The surface this nanobody covers is mostly strand, edged by loops, and it mixes greasy patches with charged side chains. It belongs to a TIGR03067 domain-containing protein from Hyphomicrobiales, and the chain shown may be one domain of it. Every structure and every binding outcome described here is computed; none has been measured.

Target sequence: MKTAVLVTTALLFATPALAADPVSLLGTWKGEEAGVGAKDGWDRHDLLLEVREQQGVAFKAMKSYGAPGAYETSEVHGSMTPDGRIVVVVDADGVFTGSLAGPDVLDLCYAETGEDASAKCSRLVRQK

Starting binder sequence: EVQLVESGGGLVQAGGSLRLFCAASGFPINEYIIAWLRQAPGKRREWVALIFVLGLKLYADSVKDRFTISRDNAKNTVSLQMNSLKPEDTAIYFCAREKSRGKGLWGQGTQVTVSS

In silico complex, binder last:
């Protein structure tokens, strides 16, 4: 009497989970930046980021700060985690770090070291 | 060489309308923040309206809902539509490119006079 034991191995194909596309930061982000720095002391001004190009998690933007009629602008470069939980933006002098607090709300803090040591934070809202 | 030239100023009765134009030469106007400012006799220059690169528009409270800034990329121009004009709007109006890399650029201005 021959007993054949059939062992069936189920081959589980892990379907590749579709990676969510990185969130889009494209557009104009505007808010008030406030903080304190070695040269300017207690400071409060407009901050804007115009995110013009994004490739995956990397993006280019124009930073504008100051007040209407007196904005100063410079190019800045950024990257993020795909969901925007960590956002980093650099300019010539310092670093912004922060996160998306909602689809159209970006919280950032700026740090600069050296002679103009500064810490300033903002809540930016994506403009229509 | 880079240049901004304003046009469209003139004399208008209160309640009337004018459209100002700012023409850019030597650079693409849509790559910069463009502002309208004005200076009345005996007063400091004040900002009126501006348009950001991606199209966000801001207005001074004194002109909000009466003035509209617009950009025409094909003509390389920015315009200011001024409606419901008041004598207080009398000024020389300037077009300006906001600072980039430490250099601002200004036009020569165009006179707007609003008679009562």
């Amino acid at each position: 009497m021959k007993t054949a034991v059939l062992v069936t191995t189920a081959l589980l194909f892990a379907t590749p989970a579709l990676a969510a596309d990185p969130v889009s930061l494209l557009g104009t982000w505007k808010g008030e930046e406030a903080g304190v720095g070695a040269k300017d002391g207690w400071d409060r001004h407009d901050l804007l980021l115009e995110v013009r190009e994004q490739q995956g998690v990397a993006f280019k933007a124009m930073k504008s700060y100051g007040a209407p009629g007196a904005y100063e602008t410079s190019e800045v470069h950024g990257s993020m985690t795909p969901d925007g939980r960590i956002v980093v933006v650099v300019d010539a002098d310092g670093v912004f770090t922060g996160s998306l607090a909602g689809p159209d709300v970006l919280d950032l803090c700026y740090a600069e070291t050296g002679e103009d040591a500064s810490a300033k934070c903002s809540r930016l809202v994506r403009q229509k | 060489e880079v240049q901004l030239v304003e046009s469209g100023g003139g004399l208008v009765q209160a309640g009337g309308s004018l459209r100002l134009f700012c023409a850019a030469s030597g650079f693409p106007i849509n790559e910069y923040i463009i502002a309208w400012l004005r200076q009345a006799p005996g007063k400091r220059r004040e900002w009126v309206a501006l348009i950001f690169v991606l199209g966000l528009k801001l207005y001074a409270d004194s002109v909000k809902d009466r003035f509209t800034i617009s950009r025409d990329n094909a003509k390389n121009t920015v315009s200011l539509q001024m409606n419901s004009l008041k004598p207080e709007d009398t000024a020389i109006y300037f077009c300006a490119r906001e600072k980039s890399r430490g250099k601002g650029l200004w036009g020569q201005g165009t006179q707007v006079t609003v008679s009562s």

Residues are numbered sequentially along each chain, not by an antibody scheme.

On the target, Leu48, Pro68 and Tyr71 offer hydrophobic surface, while Glu50, Glu72 and Glu75 bring negative charge and Lys30 positive charge. Thr28 and Gln127 lie at the site too. The binder meets this surface largely with its second CDR. There, Leu50 rests on Pro68 and Tyr71, Phe52 on Leu48, Glu50 and Tyr71, Leu54 on Gly27 and Glu50, Leu56 on Thr28 and Gln127, and Leu58 on Lys30. The backbones of Val53 and Leu54 hydrogen-bond to target Glu50. Framework Trp47 covers Pro68 and Gly69. In the third CDR, Glu98 bonds to the backbone of Gly69, Lys99 pairs with Glu72, and Arg101 pairs with Glu75.

Round 1: F52T

The mutation replaces the binder's Phe52, in the second CDR, with threonine. The phenylalanine lies against target residues Leu48, Glu50 and Tyr71. The change is predicted to be beneficial, and F52T is carried forward. Thr52 gives up Leu48 and Tyr71 but hydrogen-bonds to Glu50. A small polar side chain probably suits the charged glutamate better than an aromatic ring does.

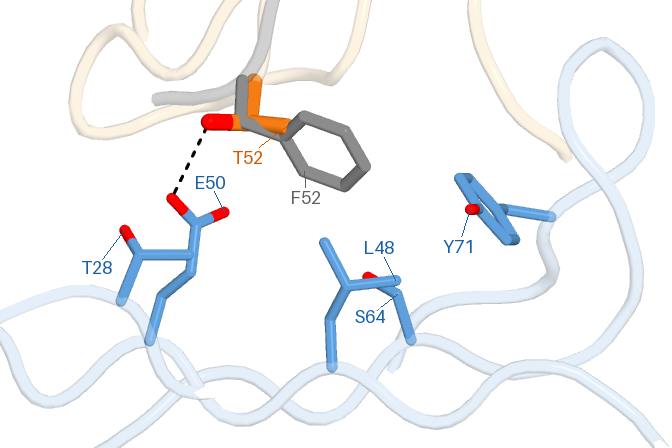
F52T, with the old side chain in gray, the new one in orange and target residues Leu48, Glu50 and Tyr71 among those in blue. Throughout, dashed lines are the polar contacts of just the one model drawn; only those that persist from model to model count as bonds in the text.

Round 2: L54I

Binder Leu54, also in the second CDR, now packs against target Gly27, Glu50 and Arg52, and its backbone hydrogen-bonds to Glu50. The mutation swaps it for isoleucine, which is equally greasy but branched differently. By the model, the variant is far less likely to bind, so the best design so far stands. No trustworthy placement emerges for Ile54, which leaves no new contacts to read. Since size and polarity hardly change, the shape of the side chain may be what matters.

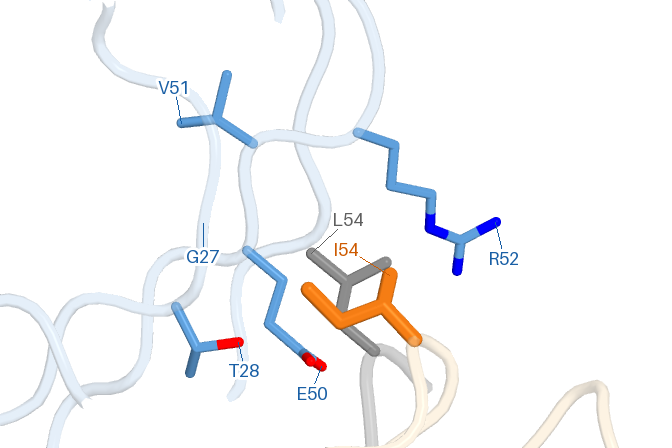
L54I near target residues Gly27, Glu50 and Arg52.

Round 3: V53N, L54I and E98R

Three binder mutations come together. Val53 offers a backbone hydrogen bond to target Glu50, Leu54 has the contacts just described, and Glu98, in the third CDR, lies against Thr73. They become asparagine, isoleucine and arginine. Predicted binding is greatly reduced, and the set is dropped. Again the model cannot settle how the variant sits. L54I alone fares just as badly in kind, so it may account for much of the loss; what V53N and E98R contribute stays unknown.

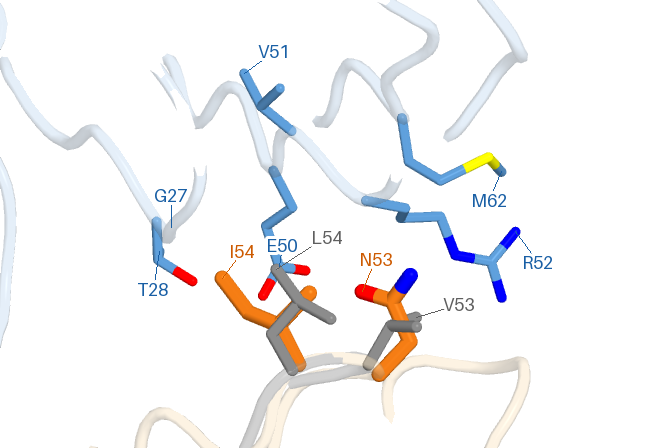
L54I and V53N, laid onto the earlier design's pose, near target residues Glu50, Arg52 and Met62.

Round 4: E98M

Here Glu98 of the binder, resting on target Thr73, becomes methionine, trading a negative charge for a flexible hydrophobic chain. The modelled interface ranks about level with the one before it: the mutation is predicted to be neutral and is not adopted. Met98 shifts its packing to Gly69, Ala70 and Tyr71. Those hydrophobic contacts may roughly make up for what the glutamate supplied.

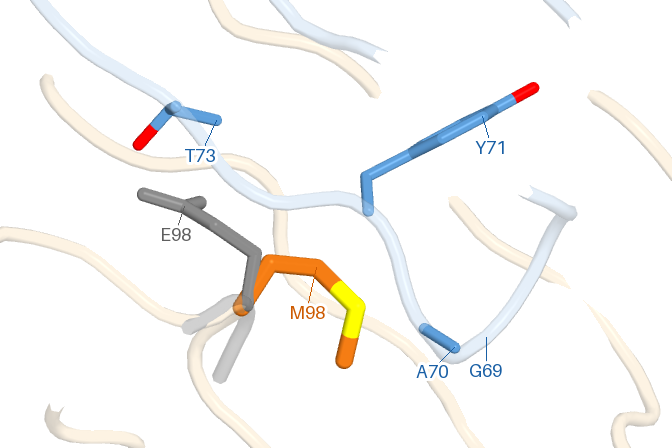
E98M beside target residues Gly69, Ala70, Tyr71 and Thr73.

Round 5: E31W, L54F and S100Q

This round touches three binder loops. Glu31, in the first CDR, makes only slight contact with target Arg52; Leu54 packs on Gly27, Glu50 and Arg52; Ser100, in the third CDR, just grazes Thr73. They become tryptophan, phenylalanine and glutamine. The variant ranks far lower, and the best design so far is kept. Its pose is too uncertain to interpret. Phenylalanine may be too bulky for the place Leu54 fills, but the round cannot separate its effect from the other two.

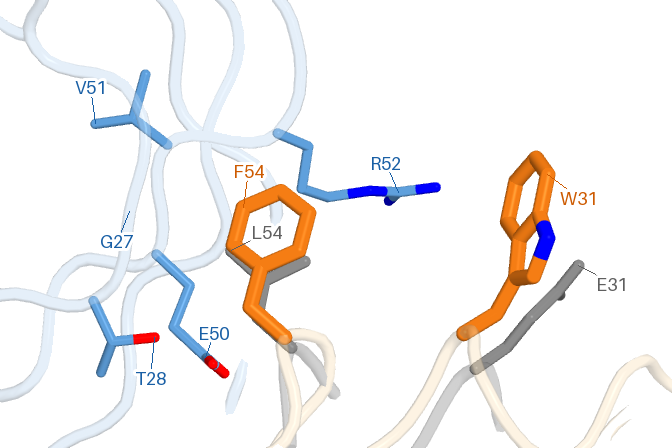
L54F and E31W near target residues Gly27, Glu50 and Arg52.

Round 6: L54Y

Leu54 of the binder changes once more, this time alone and to tyrosine, which is larger, aromatic and carries a hydroxyl group. The leucine's partners are still target Gly27, Glu50 and Arg52. Predicted binding is reduced, clearly though not drastically, and the leucine stays. Tyr54 keeps the same listed contacts, including the backbone hydrogen bond to Glu50, so these don't explain the drop. The added bulk may simply fit less well.

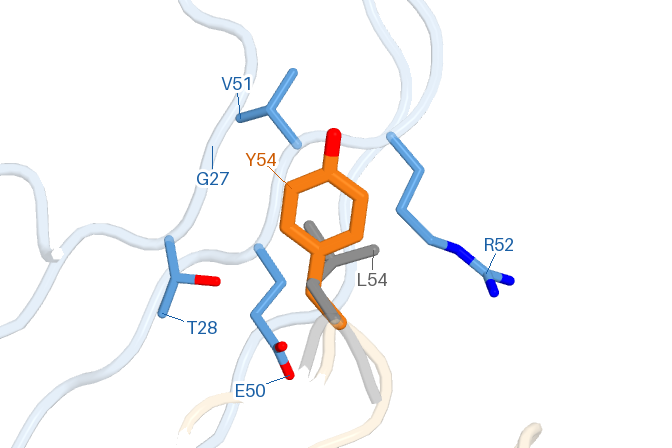
L54Y against target residues Gly27, Glu50 and Arg52.

Round 7: E31D, K99G and S100P

Another trio spans the first and third CDRs of the binder. Glu31 lightly touches target Arg52. Lys99 forms a salt bridge with Glu72 and backbone hydrogen bonds with Tyr71 and Thr73. Ser100 touches Thr73 slightly. They become aspartate, glycine and proline. Together they are predicted to be beneficial, and all three are carried forward. Asp31 now forms a salt bridge with Arg52, a natural pairing of opposite charges, while Gly99 and Pro100 keep only light contacts and Glu98 gains packing on Ala70. The new salt bridge may offset the one lost at Lys99, but no single mutation can be given the credit.

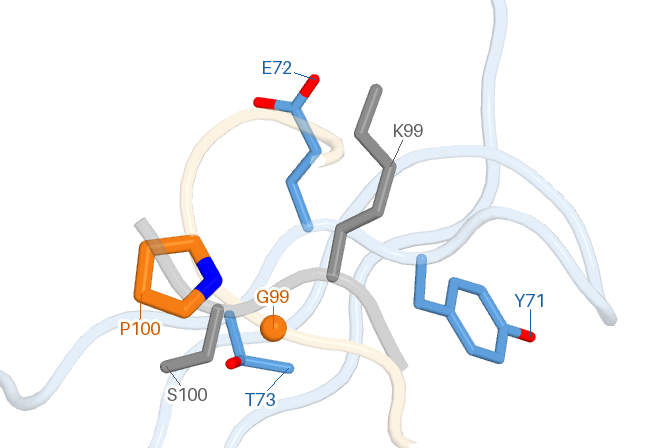
K99G and S100P beside target residues Tyr71, Glu72 and Thr73.

Round 8: T52Y, L58R and G99R

In the binder, Thr52 hydrogen-bonds to target Glu50, Leu58 packs on Lys30, and Gly99 lightly touches Tyr71, Glu72 and Thr73. The mutations bring in tyrosine and two arginines. By the model, this version is much less likely to bind, and it is set aside. Tyr52 packs on Leu48 and Tyr71 and bonds to Tyr71 instead of Glu50. Arg58 reaches Asp46, Pro68 and Tyr71, yet sits close to the like charge of Lys30. Elsewhere, Trp47, Leu50 and Leu56 each lose a contact. The repulsion at Lys30 may contribute, though the three changes cannot be untangled.

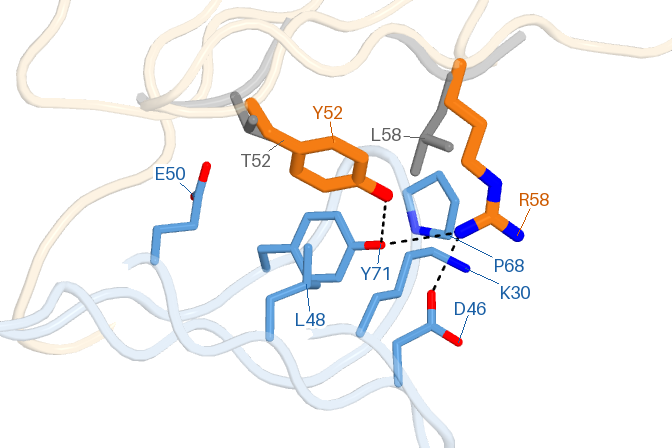
L58R and T52Y near target residues Lys30, Asp46, Glu50 and Tyr71.

Round 9: L56G, G99K and G102R

Leu56, in the binder's second CDR, packs on target Thr28 and Gln127. Gly99 and Gly102, in the third, make light contacts, the latter with Glu72. The mutations put glycine at 56, lysine at 99 and arginine at 102. The modelled interface deteriorates badly, and nothing is carried forward. No dependable pose remains to show new contacts. Glycine has no side chain with which to replace leucine's packing, a likely part of the problem, but the round doesn't isolate it.

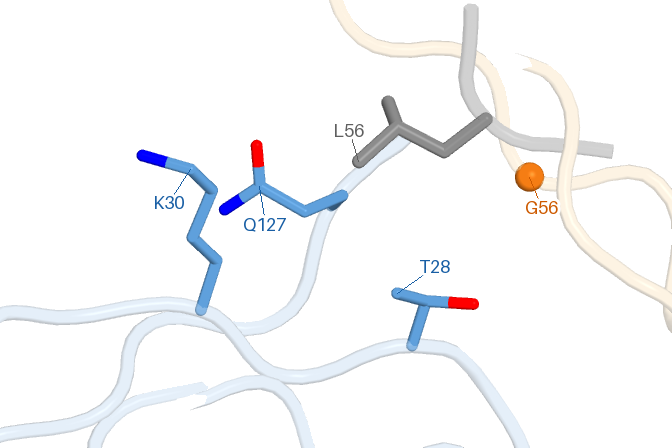
L56G near target residues Thr28, Lys30 and Gln127.

Round 10: D31E, I33F and L50K

Asp31 of the binder holds its salt bridge with target Arg52, Ile33 in the first CDR packs on Tyr71, and Leu50 packs on Pro68 and Tyr71. They become glutamate, phenylalanine and lysine. The combination is predicted to be strongly deleterious, so the previous design remains the reference. Glu31 finds no steady partner, Phe33 moves onto Glu50, Met62 and Ser64, and Lys50 keeps Tyr71 and bonds to Ser64 but loses Pro68. Glu98 also swaps its bond to the Gly69 backbone for one to Ser64. Placing a charge where leucine met a hydrophobic patch may be costly, though it is only one of three changes.

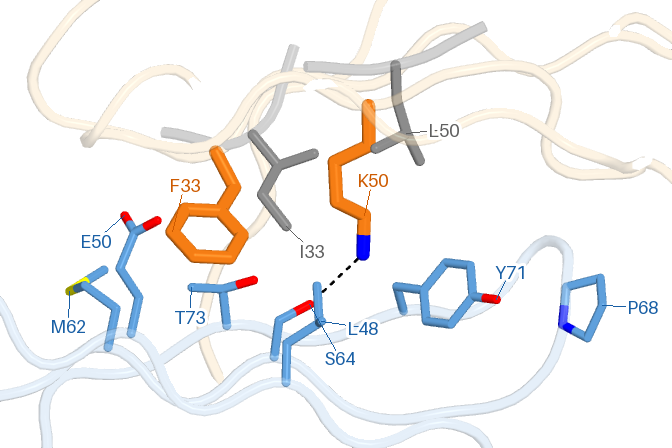
I33F and L50K near target residues Glu50, Met62, Ser64, Pro68 and Tyr71.

Round 11: L56V

Binder Leu56, which rests on target Thr28 and Gln127, is shortened to valine, still hydrophobic. The variant ranks lower, and leucine is retained. Val56 touches the same two residues, and Ile33 and Thr52 even gain packing on Met62 and Glu50, so the contacts don't account for the result. The smaller side chain may fill the space less fully.

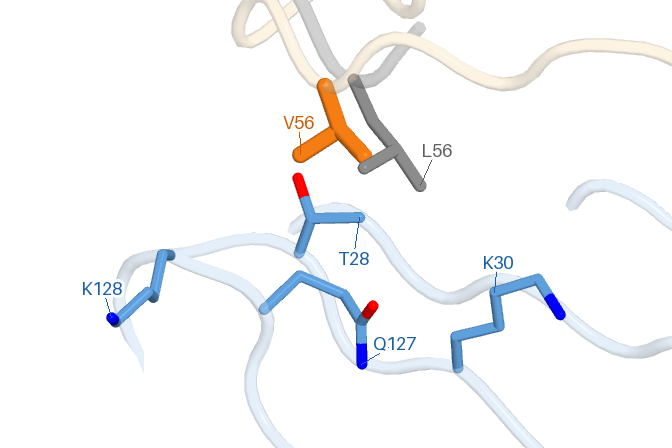
L56V beside target residues Thr28 and Gln127.

Round 12: L50N

Leu50 of the binder, packed on target Pro68 and Tyr71, is replaced by asparagine, which is similar in size but polar. Predicted binding is reduced, and the mutation is rejected. Asn50 makes only faint contact with Pro68, Gly69 and Tyr71, and Glu98 no longer packs on Ala70. A polar side chain is probably a poor match for this hydrophobic patch.

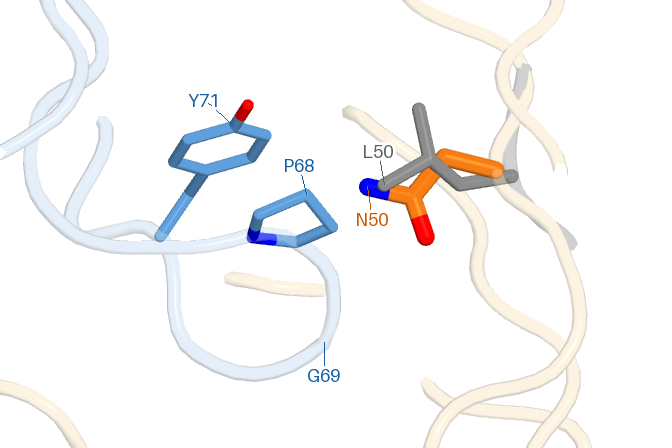
L50N near target residues Pro68, Gly69 and Tyr71.

Round 13: L58R, P100E and R101E

Leu58 of the binder packs on target Lys30, Pro100 lies lightly by Thr73, and Arg101 now forms a salt bridge with Asp93. The mutations introduce arginine at 58 and glutamate at 100 and 101. The result is a far lower rank, and the best design so far is unchanged. The model gives no reliable position for the new side chains. Glutamate at 101 would set like charge against Asp93, a plausible source of trouble, but its share cannot be measured here.

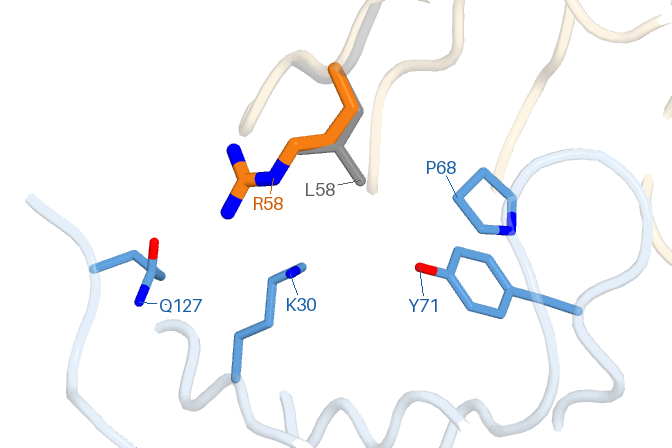
L58R, laid onto the earlier design's pose, near target residues Lys30, Pro68 and Tyr71.

Round 14: V53E

The backbone of binder Val53 hydrogen-bonds to target Glu50 while its side chain packs on Arg52. Glutamate takes its place. The mutation is predicted to be highly deleterious, and valine stays. Glu53 keeps the backbone bond and even forms a salt bridge with Arg52, but its charge also lies close to that of Glu50. That repulsion may outweigh the gain.

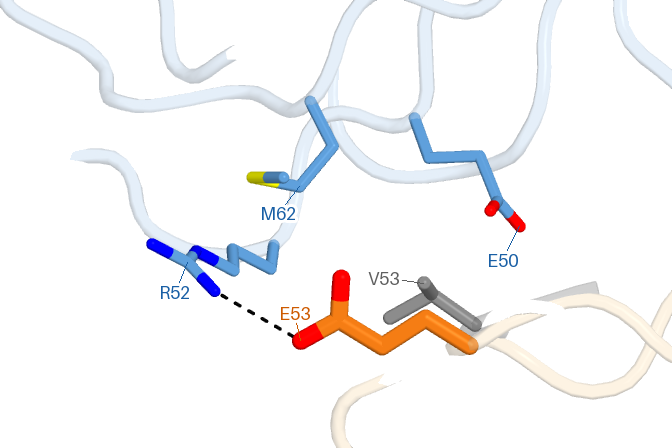
V53E between target residues Glu50 and Arg52.

Round 15: G102K

Gly102, in the binder's third CDR, just touches target Glu72. The mutation adds a long, positively charged lysine. The modelled interface deteriorates, and glycine is kept. Lys102 makes no lasting contact with the target, despite the negative charge nearby. The contacts offer no clear explanation beyond the loss of that light touch.

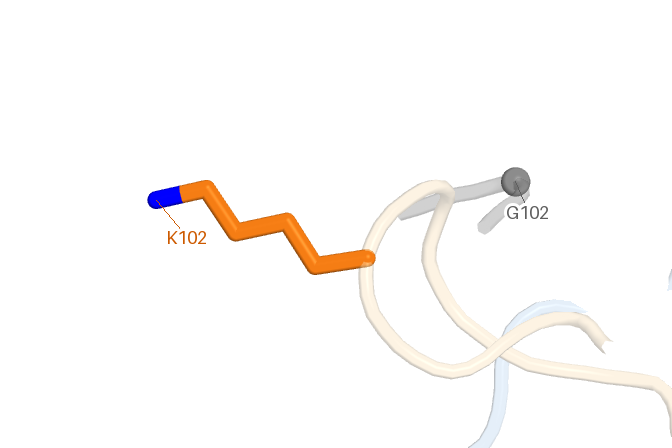
G102K, with the old binder laid onto the new pose; no target residue is close enough to be drawn.

The best design overall is the one reached in round 7, carrying F52T, E31D, K99G and S100P. It ranks far above the starting design, by prediction.

Final binder sequence: EVQLVESGGGLVQAGGSLRLFCAASGFPINDYIIAWLRQAPGKRREWVALITVLGLKLYADSVKDRFTISRDNAKNTVSLQMNSLKPEDTAIYFCAREGPRGKGLWGQGTQVTVSS

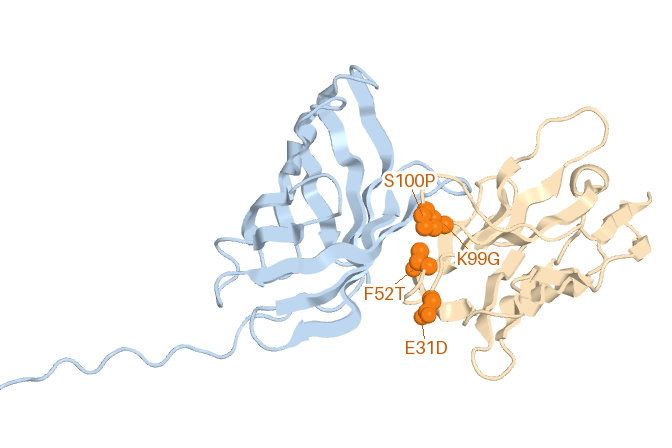
The whole final complex, with the target in pale blue, the binder in pale orange and the side chains that differ from the start as orange spheres.

What this target wants from a binder

The predictions favor a second CDR that carries most of the interface. Position 50 should be hydrophobic, to cover Pro68 and Tyr71: asparagine alone does worse, and lysine fails within a group. Position 54 favors leucine itself, since isoleucine and tyrosine each lose ground alone and phenylalanine does so in company. Leucine is also preferred at 56, where even valine is a step down. At 58, leucine over Lys30 is the safer choice, though arginine was tried only alongside other changes.

Near Glu50, the predictions favor a small polar side chain at 52 and no negative charge at 53, where the backbone already bonds to that glutamate. Opposite charges look useful at the edges: aspartate at 31 faces Arg52, and arginine at 101 faces Asp93, although neither was tested alone. Position 98 tolerates methionine as well as glutamate. Glycine is preferred over lysine at 102, while the small residues at 99 and 100 arrived with E31D, so their own value remains open.

Above all, the predictions advise against placing charge by simple attraction. A new charged side chain can find a partner, as Glu53 does with Arg52, and still leave the modelled interface worse.